Client: Which surface of the target does this antibody Fv cover?

Consultant: It covers a charged helix, a neighbouring strand and nearby loops on an autophagy-related protein from Euplotes crassus. All structures and binding outcomes here are computed estimates, not measurements.

Client: The target sequence is: MEDYKSGPLATRKAASKKATDKFPSKIPIICQKSTSSVLPSLAKSKFLIPKSLEVLEFERLIRKRISLDEREAIFFLINGKIMPRKDSTMEQVYEKEKDEDGFLYVIYTEENFIG

The starting Fv is: VH: QVQLQESGPGLVKPSETLSLTCAVSGHSDSSANDWGWIRQPPGRGLEWIGSITENGNSYTNPSLKSRATISVDTSKNQFSLKLNSVTAADTAVYYCAREAPDSIYLAYWGQGTLVTVSS VL: DIQLTQSPSFLSASVGDRVTIICRASQGIGRLLAWYQQKPGKAPKLLIYAASNLQSGVPSRFSGSGSGTEFTLTISSLQPEDFATYYCQQELSNTETFGQGTKVEIK

The two are predicted to dock like this:
Amino acid sequence: MEDYKSGPLATRKAASKKATDKFPSKIPIICQKSTSSVLPSLAKSKFLIPKSLEVLEFERLIRKRISLDEREAIFFLINGKIMPRKDSTMEQVYEKEKDEDGFLYVIYTEENFIG
Amino acid sequence: QVQLQESGPGLVKPSETLSLTCAVSGHSDSSANDWGWIRQPPGRGLEWIGSITENGNSYTNPSLKSRATISVDTSKNQFSLKLNSVTAADTAVYYCAREAPDSIYLAYWGQGTLVTVSS
Amino acid sequence: DIQLTQSPSFLSASVGDRVTIICRASQGIGRLLAWYQQKPGKAPKLLIYAASNLQSGVPSRFSGSGSGTEFTLTISSLQPEDFATYYCQQELSNTETFGQGTKVEIK
């Protein structure tokens, strides 16, 4: 699992700014499996997601990418701690919870994440 | 810049197996996209056949599940459809398609290939 | 299975007209709906994703709206090149369902 916060802040800011300048209707997200999770890992962690997409719709994207059966549970933790409302837009979550570097950091896990 | 090209026989006899391959070129740096097969009988609407992830997990239209097999060969950057026991009802234009980066929606389509099932 | 029903099935309109096509889902699908355009002899082309987001390279006269069970594709000023069949598609379930299509004829 890559540590996307290990590099210099200025470099990370430049990357997110390049993405949002090129695609102003989208938000840059880093999404990774929780380190304690048994769910499948994503092949990539960086996403550009439409601002108007709801959390539920982003969940569907991730389920499809990890081939998760519709009966299996998945939960998102923003910044590893905050469970977003499913009917919130990704823009609402981004503006409230984005990192200083301009990325939104999301961890996914199965129901057993209270470690 | 992603390009898709379907290939395979244009004529298949009833009861035989329809076999198609889709070659992908101009590869994007996105590695987590699904590939799909869609068909369209002449003068009719689009019918989703199935999709496959890079991890090899596939989902198939329940009406075709017993007959359809979708596979991917990541080393050759291509994916395939086999449809067993075909009938005239399987005559259609067959499309392969791929999702856009960070999307579940099919942004890249091949040009389609007509497969006719006839004696 | 989620069924998608488009209306109208056929539509004839003049250049410059405002055209509206409706897609209804048999159950709520959030905004997990796309619109495709297909011209005769060509592959479908993605126009709108996630109900309302315009795909890159698609003219701004196309727009989408809706959520839940009812969705609308609008062409604000019909052009000759918009003669095509339009399909909606849902992505909530793993079974990716298309609507039956709406054919738009230009007069």

Consultant: Binder residues carry HC or LC, for heavy or light chain, and unprefixed residues are the target's. Numbering is sequential along each chain. Each trial modifies the best design so far, the template.

Client: The first trial is LC R31F + LC E91D. LC R31 forms salt bridges with E54 and E57 and hydrogen-bonds to the S52 backbone. LC E91 pairs with K64, and its backbone bonds to R60.

Consultant: Computed binding goes down, and no reliable pose emerges. Phenylalanine cannot pair with the glutamates, a likely cost, though the swaps are not separated.

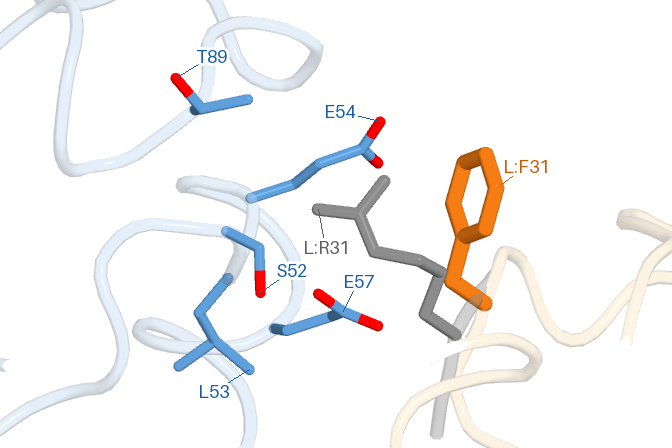
LC R31F is shown with the old side chain gray, the new one orange, and target S52, E54 and E57 blue. Only one of the repeated predictions is pictured each time, with dashes for its possible hydrogen bonds; the text follows the consensus of the predictions, so the two can differ.

Client: What about HC N33Y? The asparagine only grazes R65.

Consultant: The variant is predicted to bind more weakly. Its placement is uncertain, so crowding by the ring is only a guess.

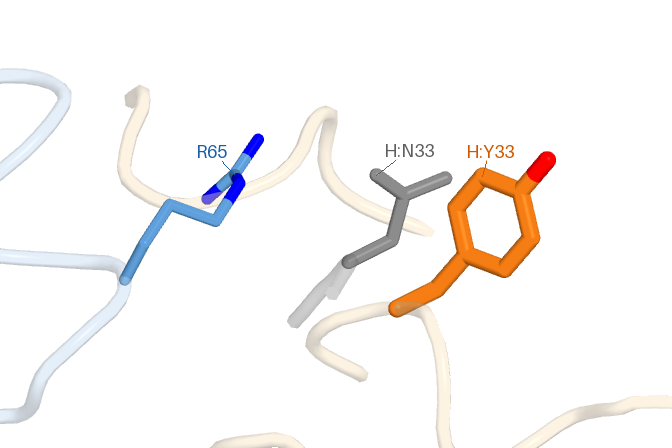
HC N33Y is laid onto the template's pose beside target R65.

Client: And HC A32V + HC N33P? HC A32 rests against R65 and bonds to it through its backbone, beside that same asparagine.

Consultant: Predicted affinity decreases, with no dependable structure. A branched residue followed by proline may distort CDR-H1.

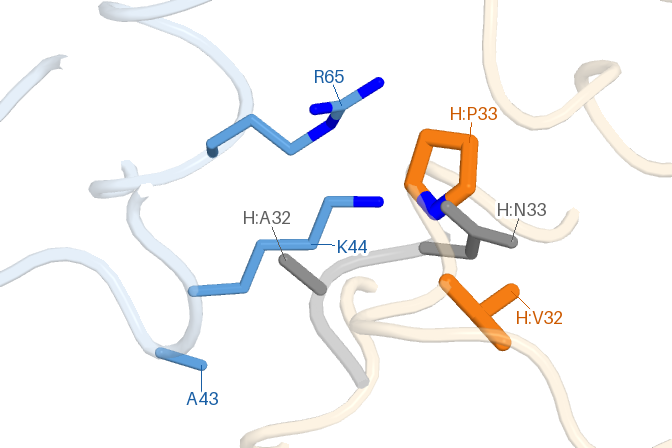
HC A32V + HC N33P appears with target A43, K44 and R65.

Client: LC N94 hydrogen-bonds to R60 and, through its backbone, to E70. What does LC N94H do?

Consultant: It is expected to reduce affinity. The new contacts are unresolved, but histidine may fail to reproduce the amide's bonding geometry.

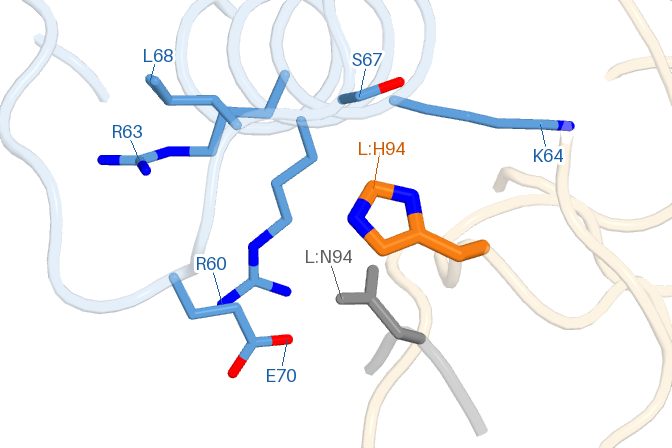
LC N94H is shown with target R60, S67 and E70.

Client: Next is HC A32S + HC A100E + HC S103E. The backbones of HC A32 and HC S103 bond to R65, which HC A100 brushes.

Consultant: The modelled interaction gets weaker. Acids near an arginine look attractive, but without a trustworthy pose, the cause stays open.

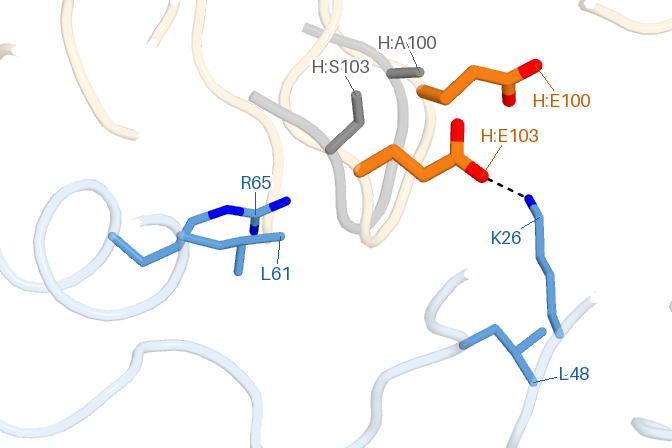
HC A100E + HC S103E appears with target K26, L48, L61 and R65.

Client: HC I104 lies against L61 and K64. How does HC I104Q fare?

Consultant: Computed binding drops, and the docking is uncertain. A polar amide probably suits leucine and lysine's hydrocarbon stem less well than isoleucine does.

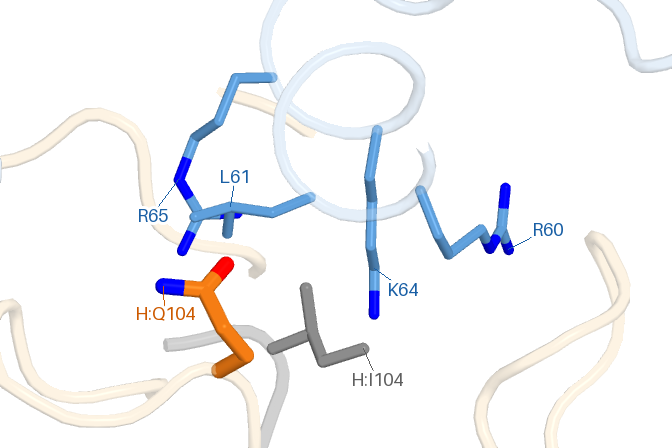
HC I104Q is overlaid on the template's pose with target R60, L61, K64 and R65.

Client: Back at the light contact with R65, what about HC N33H?

Consultant: Predicted affinity falls, again without a clear pose. Along with the tyrosine and proline variants, this suggests that rings fit poorly here.

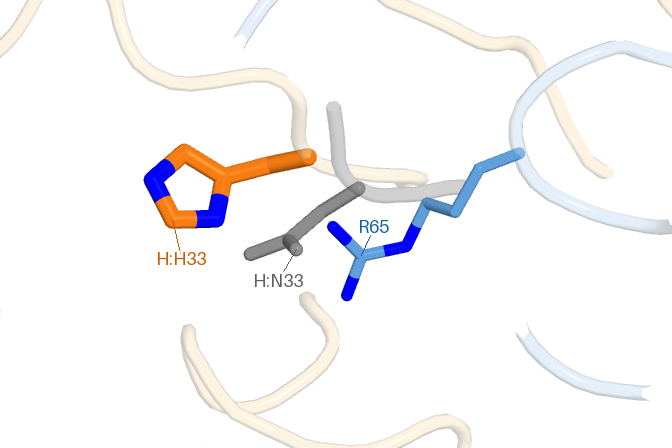
HC N33H is shown beside target R65.

Client: Consider HC S31G + HC A32G + LC S93T. HC S31 skims K44, HC A32 leans on and bonds to R65, and the LC S93 backbone bonds to R60.

Consultant: The modelled interaction gets stronger, and this becomes the template. Both backbone bonds persist. LC T93 adds packing against E70, HC G32 gives up packing against R65, and HC D34 gains a salt bridge to R65. Threonine's extra methyl or a more flexible CDR-H1 could help, but no swap is isolated.

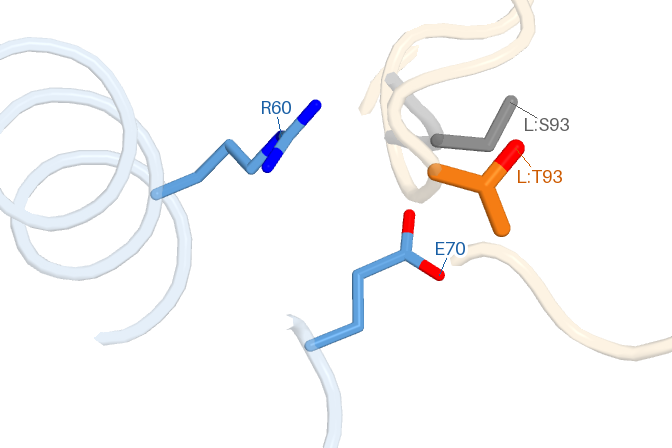
LC S93T appears with target R60 and E70.

Client: What of LC N94I + LC E96T? LC N94 bonds to R60 and E70, while LC E96 pairs with K64.

Consultant: The pair is predicted to bind more weakly. LC I94 only rests against S67, and LC T96 has no steady partner. Losing those polar contacts probably outweighs the new packing.

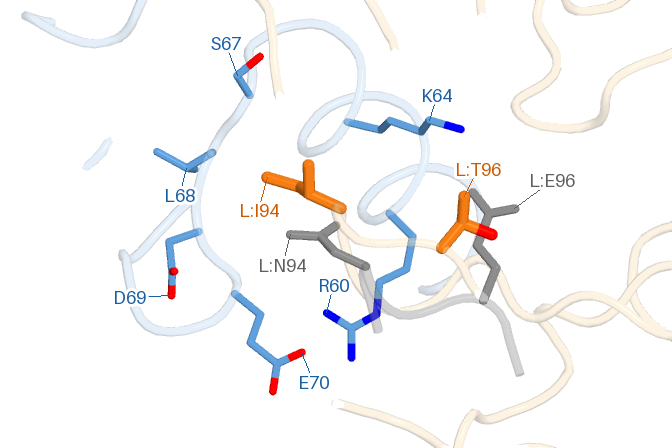
LC N94I + LC E96T is shown with target R60, K64, S67 and E70.

Client: HC N57 touches S67 and hydrogen-bonds to it. What happens with HC N57R?

Consultant: Computed binding goes up sharply, and the swap joins the template. Arginine still lies against S67, while the HC D34 bridge to R65 and HC I104 packing against R60 disappear. These contacts do not explain so large a gain. Longer-range attraction to D69 and E70 is one possibility.

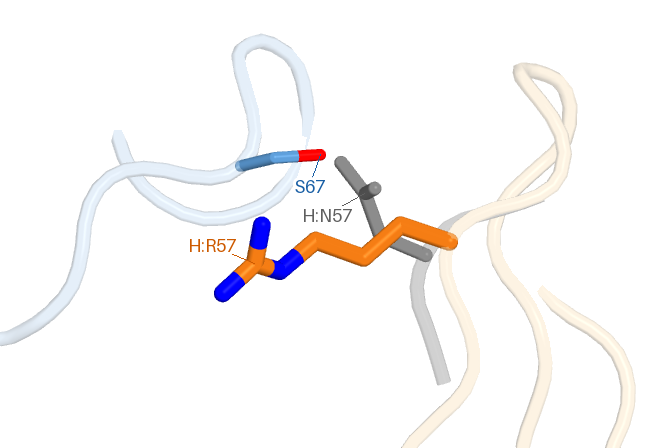
HC N57R appears beside target S67.

Client: And LC L32F + LC N53I? LC L32 sits against E57 and R60, and LC N53 hydrogen-bonds to S52.

Consultant: Predicted affinity increases, so both carry forward. LC F32 keeps the old contacts and reaches L56, while LC I53 trades the hydrogen bond for contact with P50. Covering more nonpolar surface plausibly helps, though either swap could be responsible.

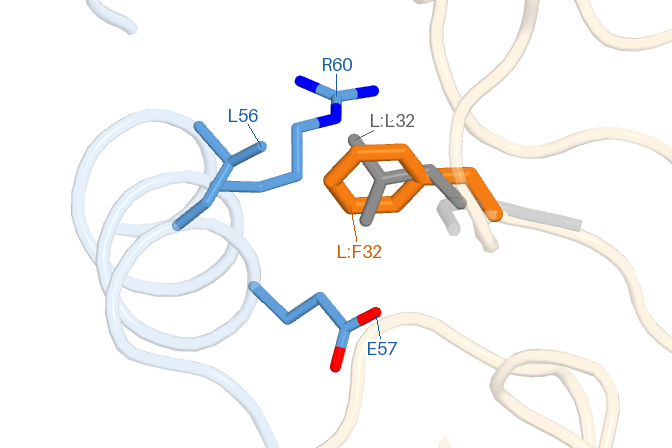
LC L32F is shown with target L56, E57 and R60.

Client: Now take HC D102E + LC R31K + LC L92K. HC D102 pairs with K44, touches F47 and bonds to the L48 backbone. LC R31 holds S52, E54 and E57, and the LC L92 backbone bonds to R60.

Consultant: Together they are expected to reduce affinity. HC E102 loses the K44 bridge, LC K31 retains only E54, and LC K92 scarcely reaches R60 or E70. Preserving charge seems insufficient: aspartate's length and arginine's broad bonding group may both matter.

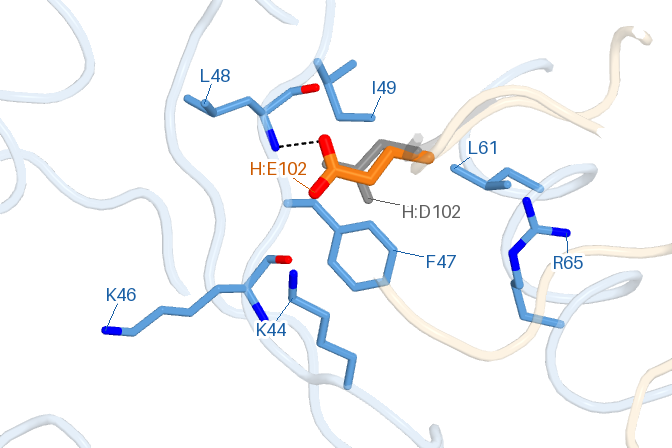
HC D102E appears with target K44, F47 and L48.

Client: What about LC E91S alone? The glutamate pairs with K64, and its backbone bonds to R60.

Consultant: Computed binding is about level, and the template stays. Serine keeps the backbone bond and loses the salt bridge. That bridge may be dispensable because K64 has other acidic partners, such as HC E99.

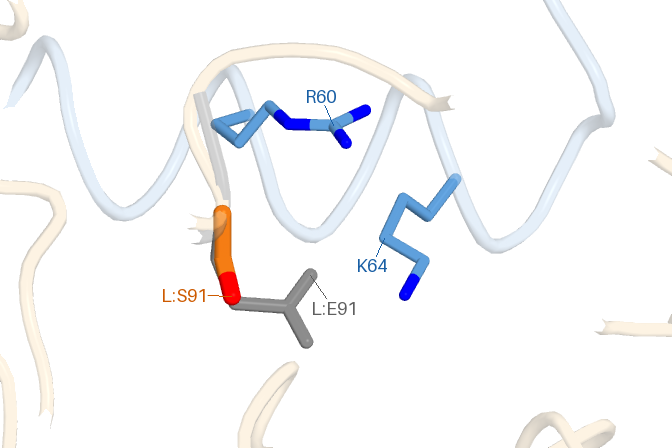
LC E91S is shown with target R60 and K64.

Client: How about HC G32V + HC A100G + HC D102Y? In this template, HC G32 lightly contacts A43 and R65, HC A100 brushes R65, and HC D102 engages K44, F47 and L48.

Consultant: The modelled interaction weakens. HC V32 meets A43 and makes a backbone bond to R65, HC G100 still grazes R65, and LC N94 regains its backbone bond to E70. HC Y102 lies against F47 and L48 but loses the salt bridge and hydrogen bond. That loss may dominate, although the swaps come together.

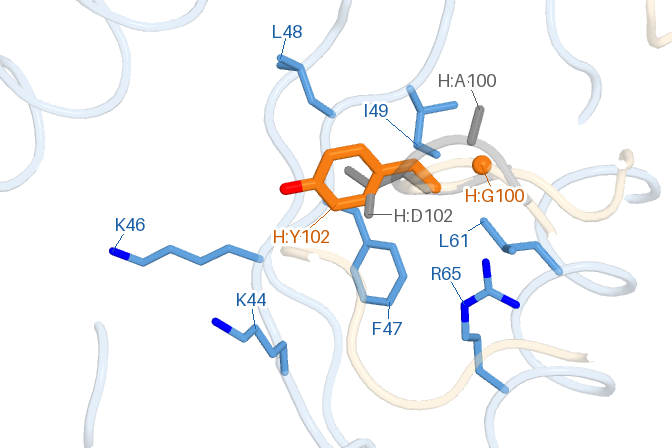
HC A100G + HC D102Y appears with target K44, F47, L48 and R65.

Client: Which design is best overall?

Consultant: The one carrying HC S31G + HC A32G + HC N57R + LC L32F + LC N53I + LC S93T. It is predicted to bind far more tightly than the start, with a confidently modelled interface.

Its sequence is: VH: QVQLQESGPGLVKPSETLSLTCAVSGHSDSGGNDWGWIRQPPGRGLEWIGSITENGRSYTNPSLKSRATISVDTSKNQFSLKLNSVTAADTAVYYCAREAPDSIYLAYWGQGTLVTVSS VL: DIQLTQSPSFLSASVGDRVTIICRASQGIGRFLAWYQQKPGKAPKLLIYAASILQSGVPSRFSGSGSGTEFTLTISSLQPEDFATYYCQQELTNTETFGQGTKVEIK

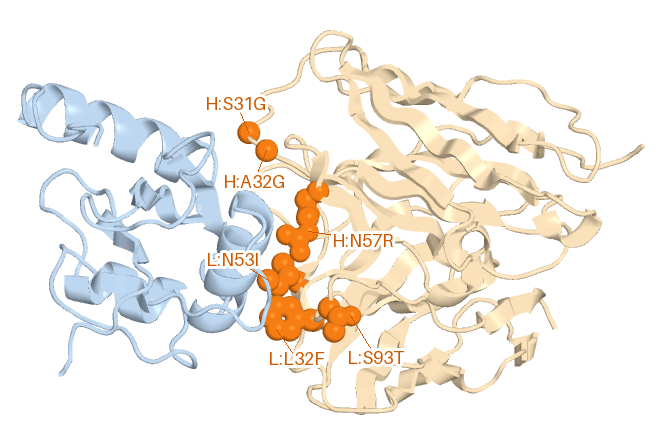
The whole final complex shows the target in pale blue, the binder in pale orange and the changed side chains as orange spheres.

Client: So what does this target want from a binder?

Consultant: The predictions favor acids at HC D34 and HC E99 facing the K64 and R65 patch, aspartate at HC 102 for K44 and the L48 backbone, and arginine at LC 31 for E54 and E57. R60 is held by the CDR-L3 backbone and LC N94. They also favor hydrophobic HC I104 against L61 and, as the clearest single gain, arginine at HC 57 beside S67. LC F32 and LC I53 are supported as a pair, and the CDR-H1 glycines together with LC T93.

The LC E91 side chain looks replaceable by serine. The predictions argue against rings at HC 33, glutamine at HC 104, histidine at LC 94, and combinations that add acids to CDR-H3 or disturb LC R31, LC N94 or HC D102.